The target was an Hpt domain-containing protein from Pleionea, or possibly just one domain of that protein. Its binding site lay across helices, where a largely hydrophobic patch was bordered by charged residues.

Target sequence: MKEKILELKELLGDDFGILVEAYDVDNRKVLIDVEKHLSNQDAQQVANSIHSIKGASANLGAVELTQLCQAMEQSARGGDLSGAEEQLVTIKQLFEEAVTILKSV

Starting binder, a 68-residue minibinder: SRPIKIKITYPRRPDNPREYFVAVLIFLEDGRIDFLVDIIPAEDMDDFIDGFRAIEGAEVITRNVDDQ

Folding the sequences together gives this model.
Amino acid sequence: MKEKILELKELLGDDFGILVEAYDVDNRKVLIDVEKHLSNQDAQQVANSIHSIKGASANLGAVELTQLCQAMEQSARGGDLSGAEEQLVTIKQLFEEAVTILKSV
Amino acid sequence: SRPIKIKITYPRRPDNPREYFVAVLIFLEDGRIDFLVDIIPAEDMDDFIDGFRAIEGAEVITRNVDDQ
Repeated sequence: MKEKILELKELLGDDFGILVEAYDVDNRKVLIDVEKHLSNQDAQQVANSIHSIKGASANLGAVELTQLCQAMEQSARGGDLSGAEEQLVTIKQLFEEAVTILKSV
Repeated sequence: SRPIKIKITYPRRPDNPREYFVAVLIFLEDGRIDFLVDIIPAEDMDDFIDGFRAIEGAEVITRNVDDQ
């Protein structure tokens, strides 16, 4: 992850701050939406919302976060929300780790 | 939400230039900013950029920077 982030910083120059803020702010809002859709048992919207975080995290090379988002999305598309609350706790922890790395470079 | 500005940054042409490392910042009408990062074969790069240029109403800005 950190090696890819350093490549992005070099590539984007002054625009790197825009990427960091977009990842941090936009995906925090998405996590709130996931939690809301989960409380409503809306499996399709859970899947749609987590798909966004999966894509953004894959672009940064956050492999573990991407894999967990993939697992949650796949279960949710099948209508299965069992375990999703526990998955979401871990997803939030991995997201905070990714944000910390983005801001450390 | 609809893209209104798209910045496509790809660095210098590499010494072995079969691929570009590409970052795209997508500025959306509602103020959100989306992004994508990819490795694009050099022969596909024009088509990749043209895909974004086909989006109506979006300004496309490209930056091809030599590595110096």

The binder met this site with three β-strands. Its first strand reached the target's L11 and D15, its second ran over the stretch from E7 to I18, and its third touched residues including A22, Y23, D26 and N59. Every structure and every verdict on binding here came from computation, not experiment. Each candidate added mutations to the best binder so far, called the reference, and was judged against it.

The first candidate paired D30S, in a loop with no steady target contact, with R32F on the third strand, where the arginine had rested against the target's D26. Together they were predicted to boost binding, and the candidate became the reference. S30 stayed clear of the target, while F32 touched D26, K29 and V30. The ring plausibly covered the nonpolar parts of those side chains, although a contribution from D30S could not be excluded.

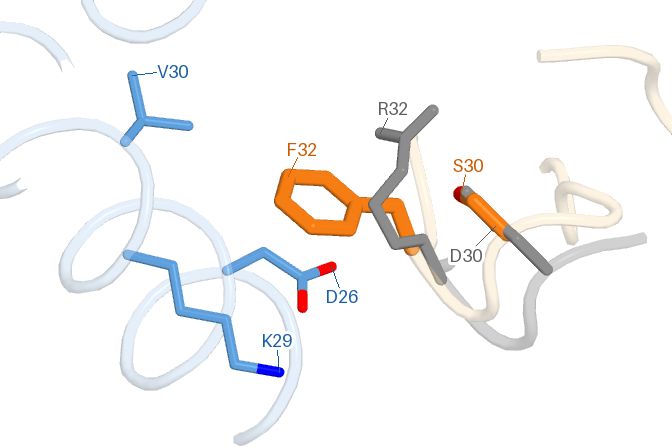
R32F and D30S with target D26, K29 and V30; in the close-ups, old side chains are gray, new ones orange and target residues blue. Each close-up shows one of several predicted models, with close polar atoms joined by dashes; the text follows the consensus of the predictions, so the two can differ.

Next came A23M, I33N and V37I. The binder's A23 had touched the target's L12, I33 had met I18 and A22, and V37 had met L8 and N59; I33 and V37 also made backbone hydrogen bonds to D26 and N59, respectively. The trio was predicted to diminish binding sharply and was discarded. No reliable bound arrangement emerged. Crowding at positions 23 or 37, or a polar asparagine on a hydrophobic surface, could each have been responsible.

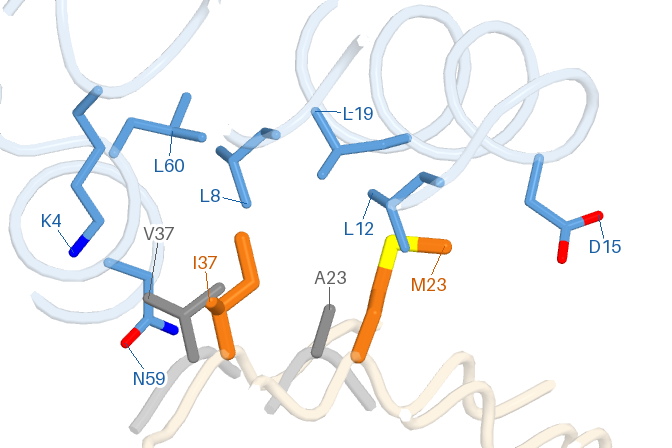
V37I and A23M with target K4, L8, L12, D15, L19, N59 and L60.

Another candidate combined A23M with K7Y and V65F. Besides the alanine beside target L12, it replaced a first-strand lysine that formed a salt bridge with target D15 and a loop valine that grazed L11. Predicted binding fell steeply, and the binder could not be placed with confidence. Three larger side chains had arrived and a charge pair had gone, so no single cause could be assigned.

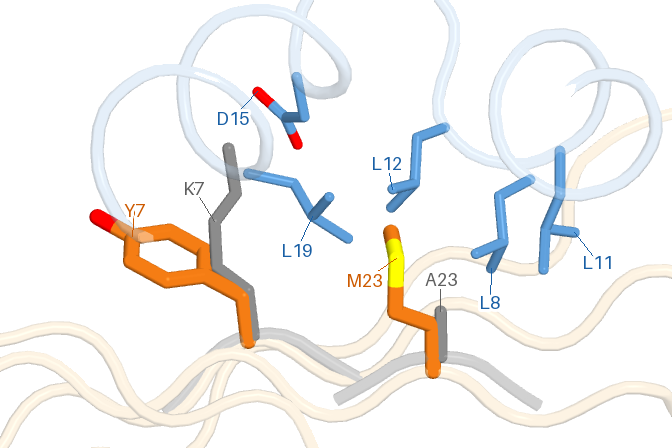
A23M and K7Y, laid onto the earlier design's pose, with target L8, L11, L12, D15 and L19.

K7W changed only the lysine that lay against the target's D15 and paired with its charge. This mutation was predicted to diminish binding greatly, leaving no trustworthy model of the complex. Tryptophan is bulky and neutral, so it was probably a poor partner for the aspartate.

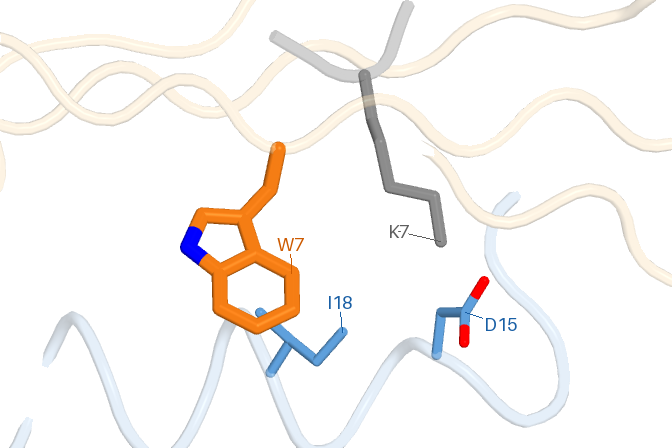
K7W with target D15 and I18.

F35Y added a hydroxyl to a third-strand ring that nestled among the target's L19, Y23, A56, N59 and L60, with its backbone hydrogen-bonded to N59. The tyrosine was predicted to diminish binding and was not kept. It retained all those contacts, so they did not explain the loss. One possibility was the cost of burying a hydroxyl in a mostly nonpolar pocket.

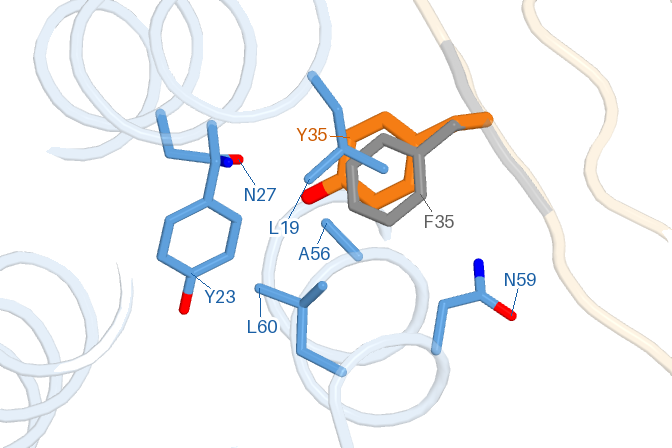
F35Y with target L19, Y23, N27, A56, N59 and L60.

F35R placed arginine at the same position, where phenylalanine had sat between target residues such as L19, Y23 and L60. Here the predicted loss of binding was large, and the binder's placement became uncertain. Charged groups are costly to strip of water, so this result and the tyrosine's both suggested a pocket that preferred a nonpolar ring.

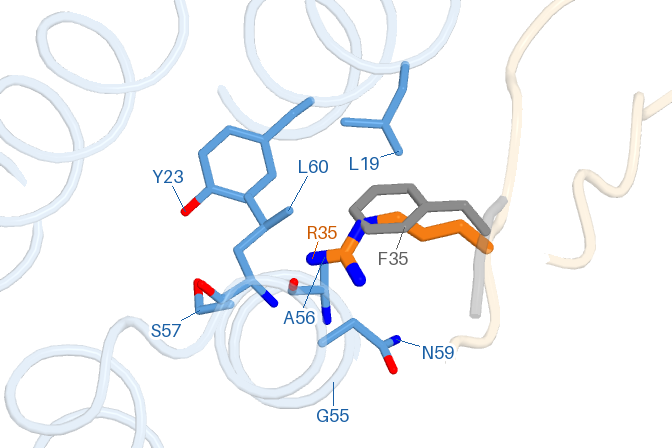
F35R, laid onto the earlier design's pose, with target L19, Y23, G55, A56, S57, N59 and L60.

K7N, T9V and F32Y were then tried together. In the reference, K7 paired with target D15, T9 lay against L11 and L12, and F32 covered D26, K29 and V30. The combination was predicted to diminish binding, so the reference stood. N7 only brushed D15, V9 kept the threonine's contacts, and Y32 no longer touched V30. The missing salt bridge was a plausible cause, but its effect was not isolated.

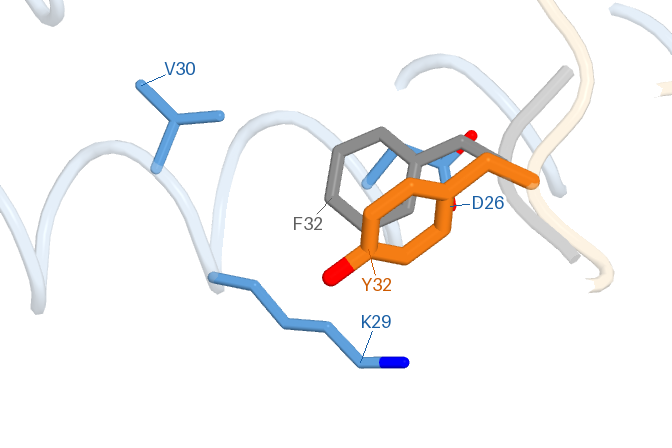
F32Y with target D26, K29 and V30.

K7R exchanged the lysine facing target D15 for the other strongly basic residue. It was predicted to diminish binding and was dropped. R7 still formed the salt bridge, but it no longer lay closely against D15, and the binder's F21 lost contact with target L8. Positive charge alone was evidently insufficient; lysine's slimmer tip may have let the surrounding residues settle better.

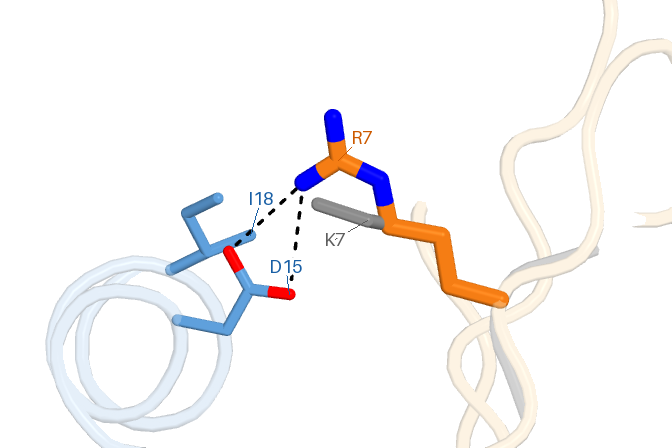
K7R with target D15 and I18.

The following candidate enlarged one side chain and shrank another, with A23F beside target L12 and V37A where valine touched L8 and N59. Binding was predicted to diminish severely, and no dependable complex was obtained. The ring may have been hard to accommodate, or the alanine may have left a gap by L8.

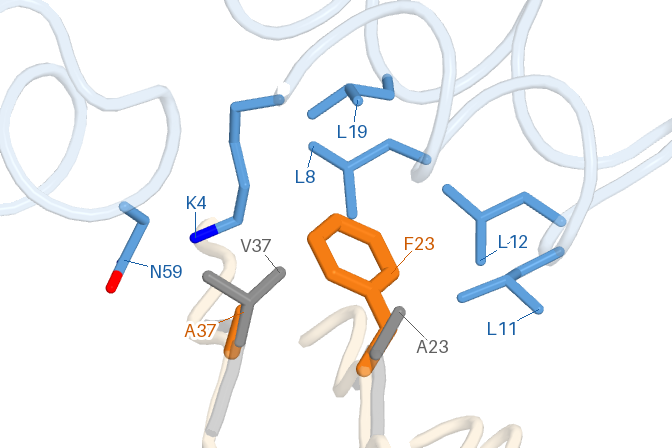
A23F and V37A with target K4, L8, L11, L12, L19 and N59.

F27Y, F32V and V65I altered a second-strand ring resting on target I18, the ring over D26, K29 and V30, and the valine skimming L11. A large drop in binding was predicted, and none was retained. I65 made firmer contact with L11, but Y27 only grazed I18 and V32 only grazed D26. The loosening at both phenylalanine positions probably outweighed anything gained in the loop.

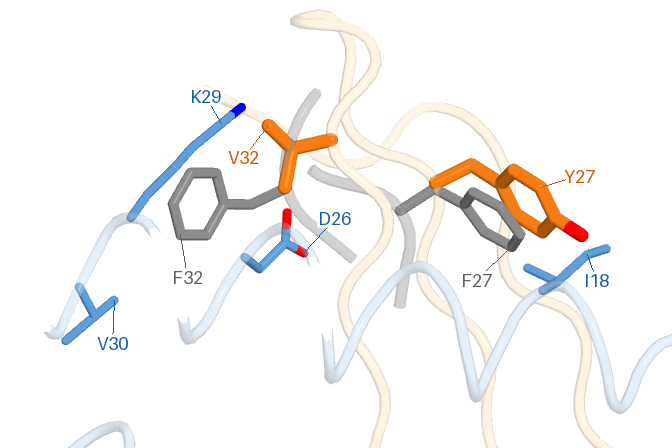
F32V and F27Y with target I18, D26, K29 and V30.

A23M was then tested alone, lengthening the second-strand side chain that touched target L12. By itself it was predicted to diminish binding drastically, with no credible docking of the binder. The strand probably sat too close to the target to accept methionine comfortably. This mutation could therefore have accounted for both earlier losses that included it, which left its companions in those candidates hard to judge.

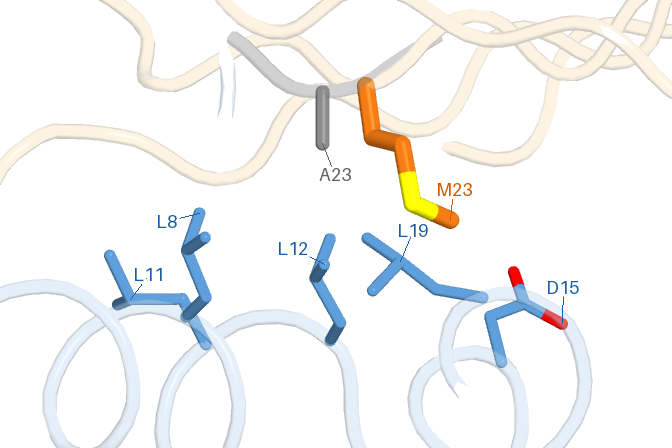
A23M with target L8, L11, L12, D15 and L19.

I33V removed one carbon from a third-strand residue that touched the target's I18 and A22 and made a backbone hydrogen bond to D26. The change was predicted to boost binding, giving a new reference. V33 kept A22 and the hydrogen bond but lost I18, so extra contact was not the explanation. Valine, also β-branched and well suited to a strand, may simply have fitted with less strain.

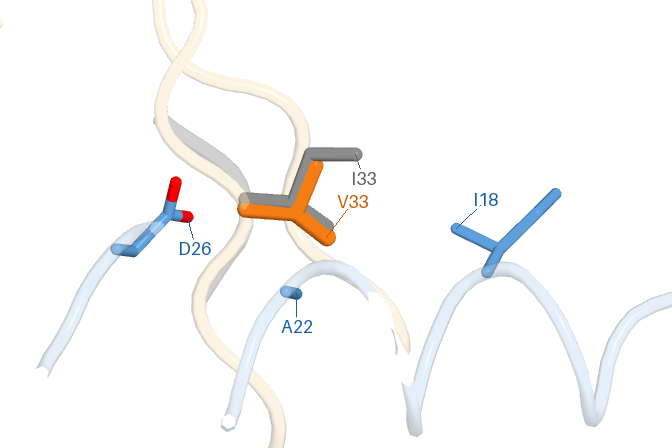
I33V with target I18, A22 and D26.

Y10F and A23G followed, changing a first-strand tyrosine that brushed target L11 and the alanine against L12. This pair was predicted to diminish binding and was set aside. F10 made no steady contact, and G23 only skimmed L11. The interface also shifted: the binder's P11 gained target L11 and its F35 gained L8 and L12, while T9 lost L12, F21 lost L8 and F35 lost Y23. Alanine's methyl group may have acted as a spacer, though Y10F could have shared the blame.

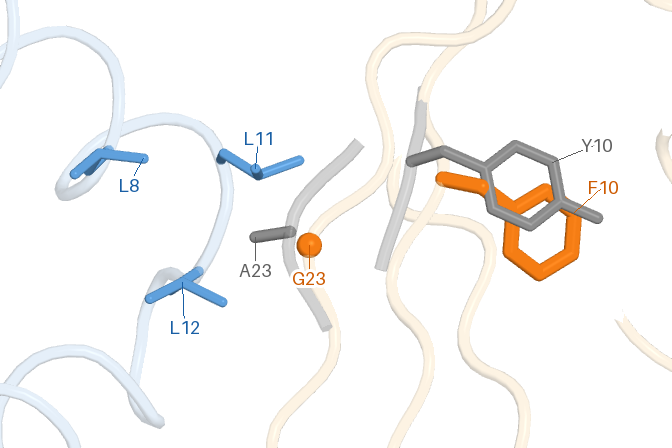
A23G and Y10F with target L8, L11 and L12.

Another pair was F32L and V65M. In the current reference, F32 touched target D26 and K29, and V65 lay at the fringe of L11. The prediction was for greatly diminished binding, so neither was adopted. L32 reached only D26, M65 brushed E10 and L11, and the binder's P11 gained contact with L11. As with valine, a smaller residue at position 32 had lost K29, hinting that the broad ring mattered, although neither replacement was tested alone.

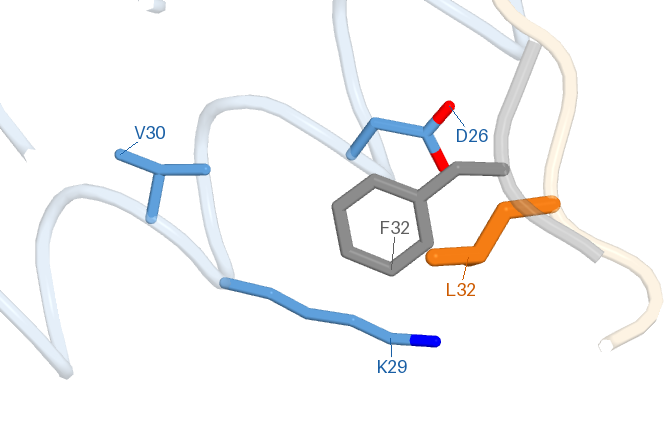
F32L with target D26, K29 and V30.

R13K swapped one positive residue for another in a binder loop, at a position with no steady target contact. It was predicted to boost binding and joined the reference. K13 made no steady contact either, but the nearby P11 now rested against target L11. A small adjustment of the loop might have been responsible, but the contacts offered no direct explanation.

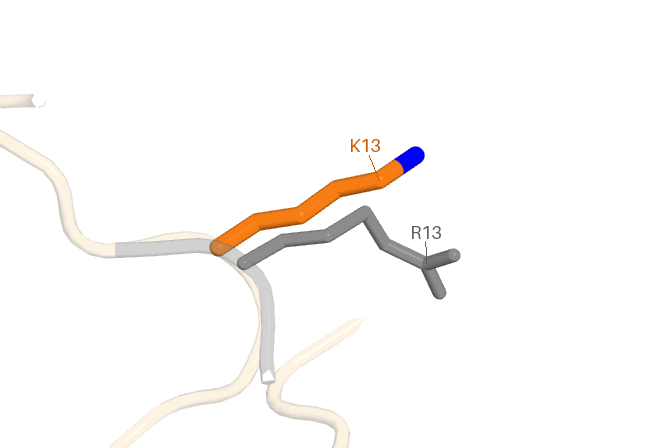
R13K, with no target residue close enough to be drawn.

P11G, R18N and L36I came together. The binder's P11 had lain against target L11, its loop residue R18 had no steady partner, and its L36 just reached N59. The set was predicted to boost binding and was carried forward. G11 only grazed L11, while N18 and I36 behaved much like their predecessors. Elsewhere, the binder's K13 gained a salt bridge with target E7, and K7 lay less closely against D15 while keeping its own salt bridge. Glycine's flexibility may have let the loop bring K13 within reach, but no mutation could be credited individually.

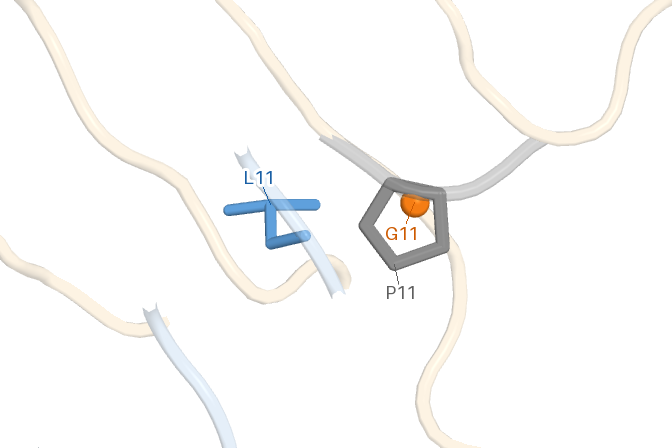
P11G with target L11.

A23E put an acidic side chain in place of the alanine touching target L12. Glutamate was predicted to diminish binding, and the reference was unchanged. E23 reached L8, L12 and L19, but the wider contact probably came at the price of burying a charge among leucines. Unlike methionine, it still allowed a defined bound arrangement, so length alone did not explain this position's preferences.

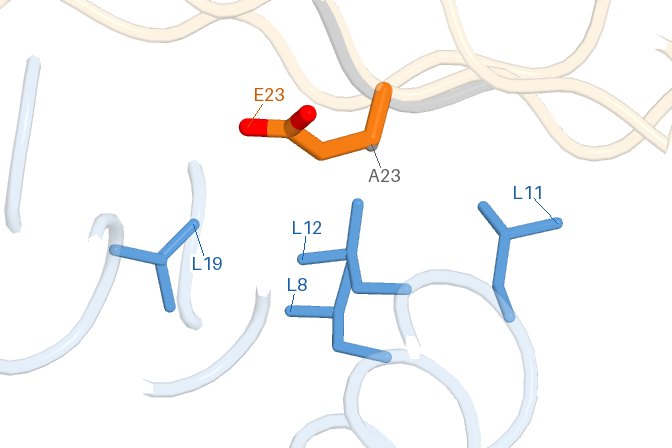
A23E with target L8, L11, L12 and L19.

The best design overall thus carried P11G, R13K, R18N, D30S, R32F, I33V and L36I. It was predicted to bind far better than the starting binder, through a confidently modelled interface.

Final binder: SRPIKIKITYGRKPDNPNEYFVAVLIFLESGFVDFIVDIIPAEDMDDFIDGFRAIEGAEVITRNVDDQ

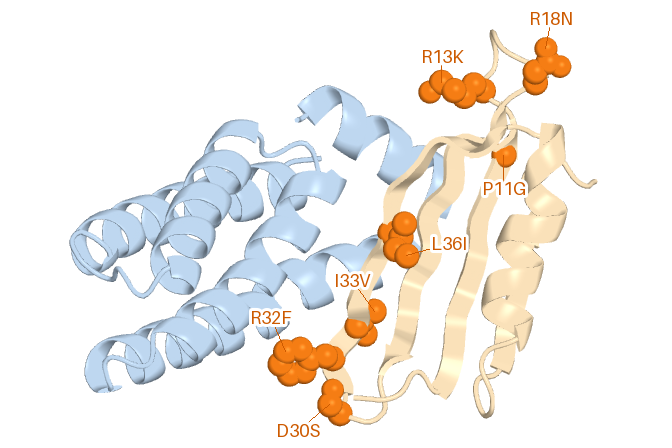
The whole final complex, with the target pale blue, the binder pale orange and side chains that differ from the start as orange spheres.

For this target, the predictions favored a closely fitted hydrophobic face with lysines at its margin. The binder's F35 filled the pocket formed by target L19, Y23, A56, N59 and L60, and alanine suited position 23 beside L12. Valine was preferred to isoleucine at position 33 against A22. Phenylalanine was retained at position 32 over D26 and K29 and at position 27 over I18, on evidence from combined mutations only. The binder's T9, F21, L25, V37 and V65 completed the cover of the target's leucines, while the backbones of V33, F35 and V37 hydrogen-bonded to D26 and N59. At the margin, K7 paired with target D15 and K13 with E7.

The predictions disfavored polar or charged groups at binder position 35, methionine or glutamate at position 23, and tryptophan or even arginine at position 7. Less certainly, they also argued against shrinking the residue at position 32. Here a side chain's fit and chemistry appeared to matter more than how many target residues it reached.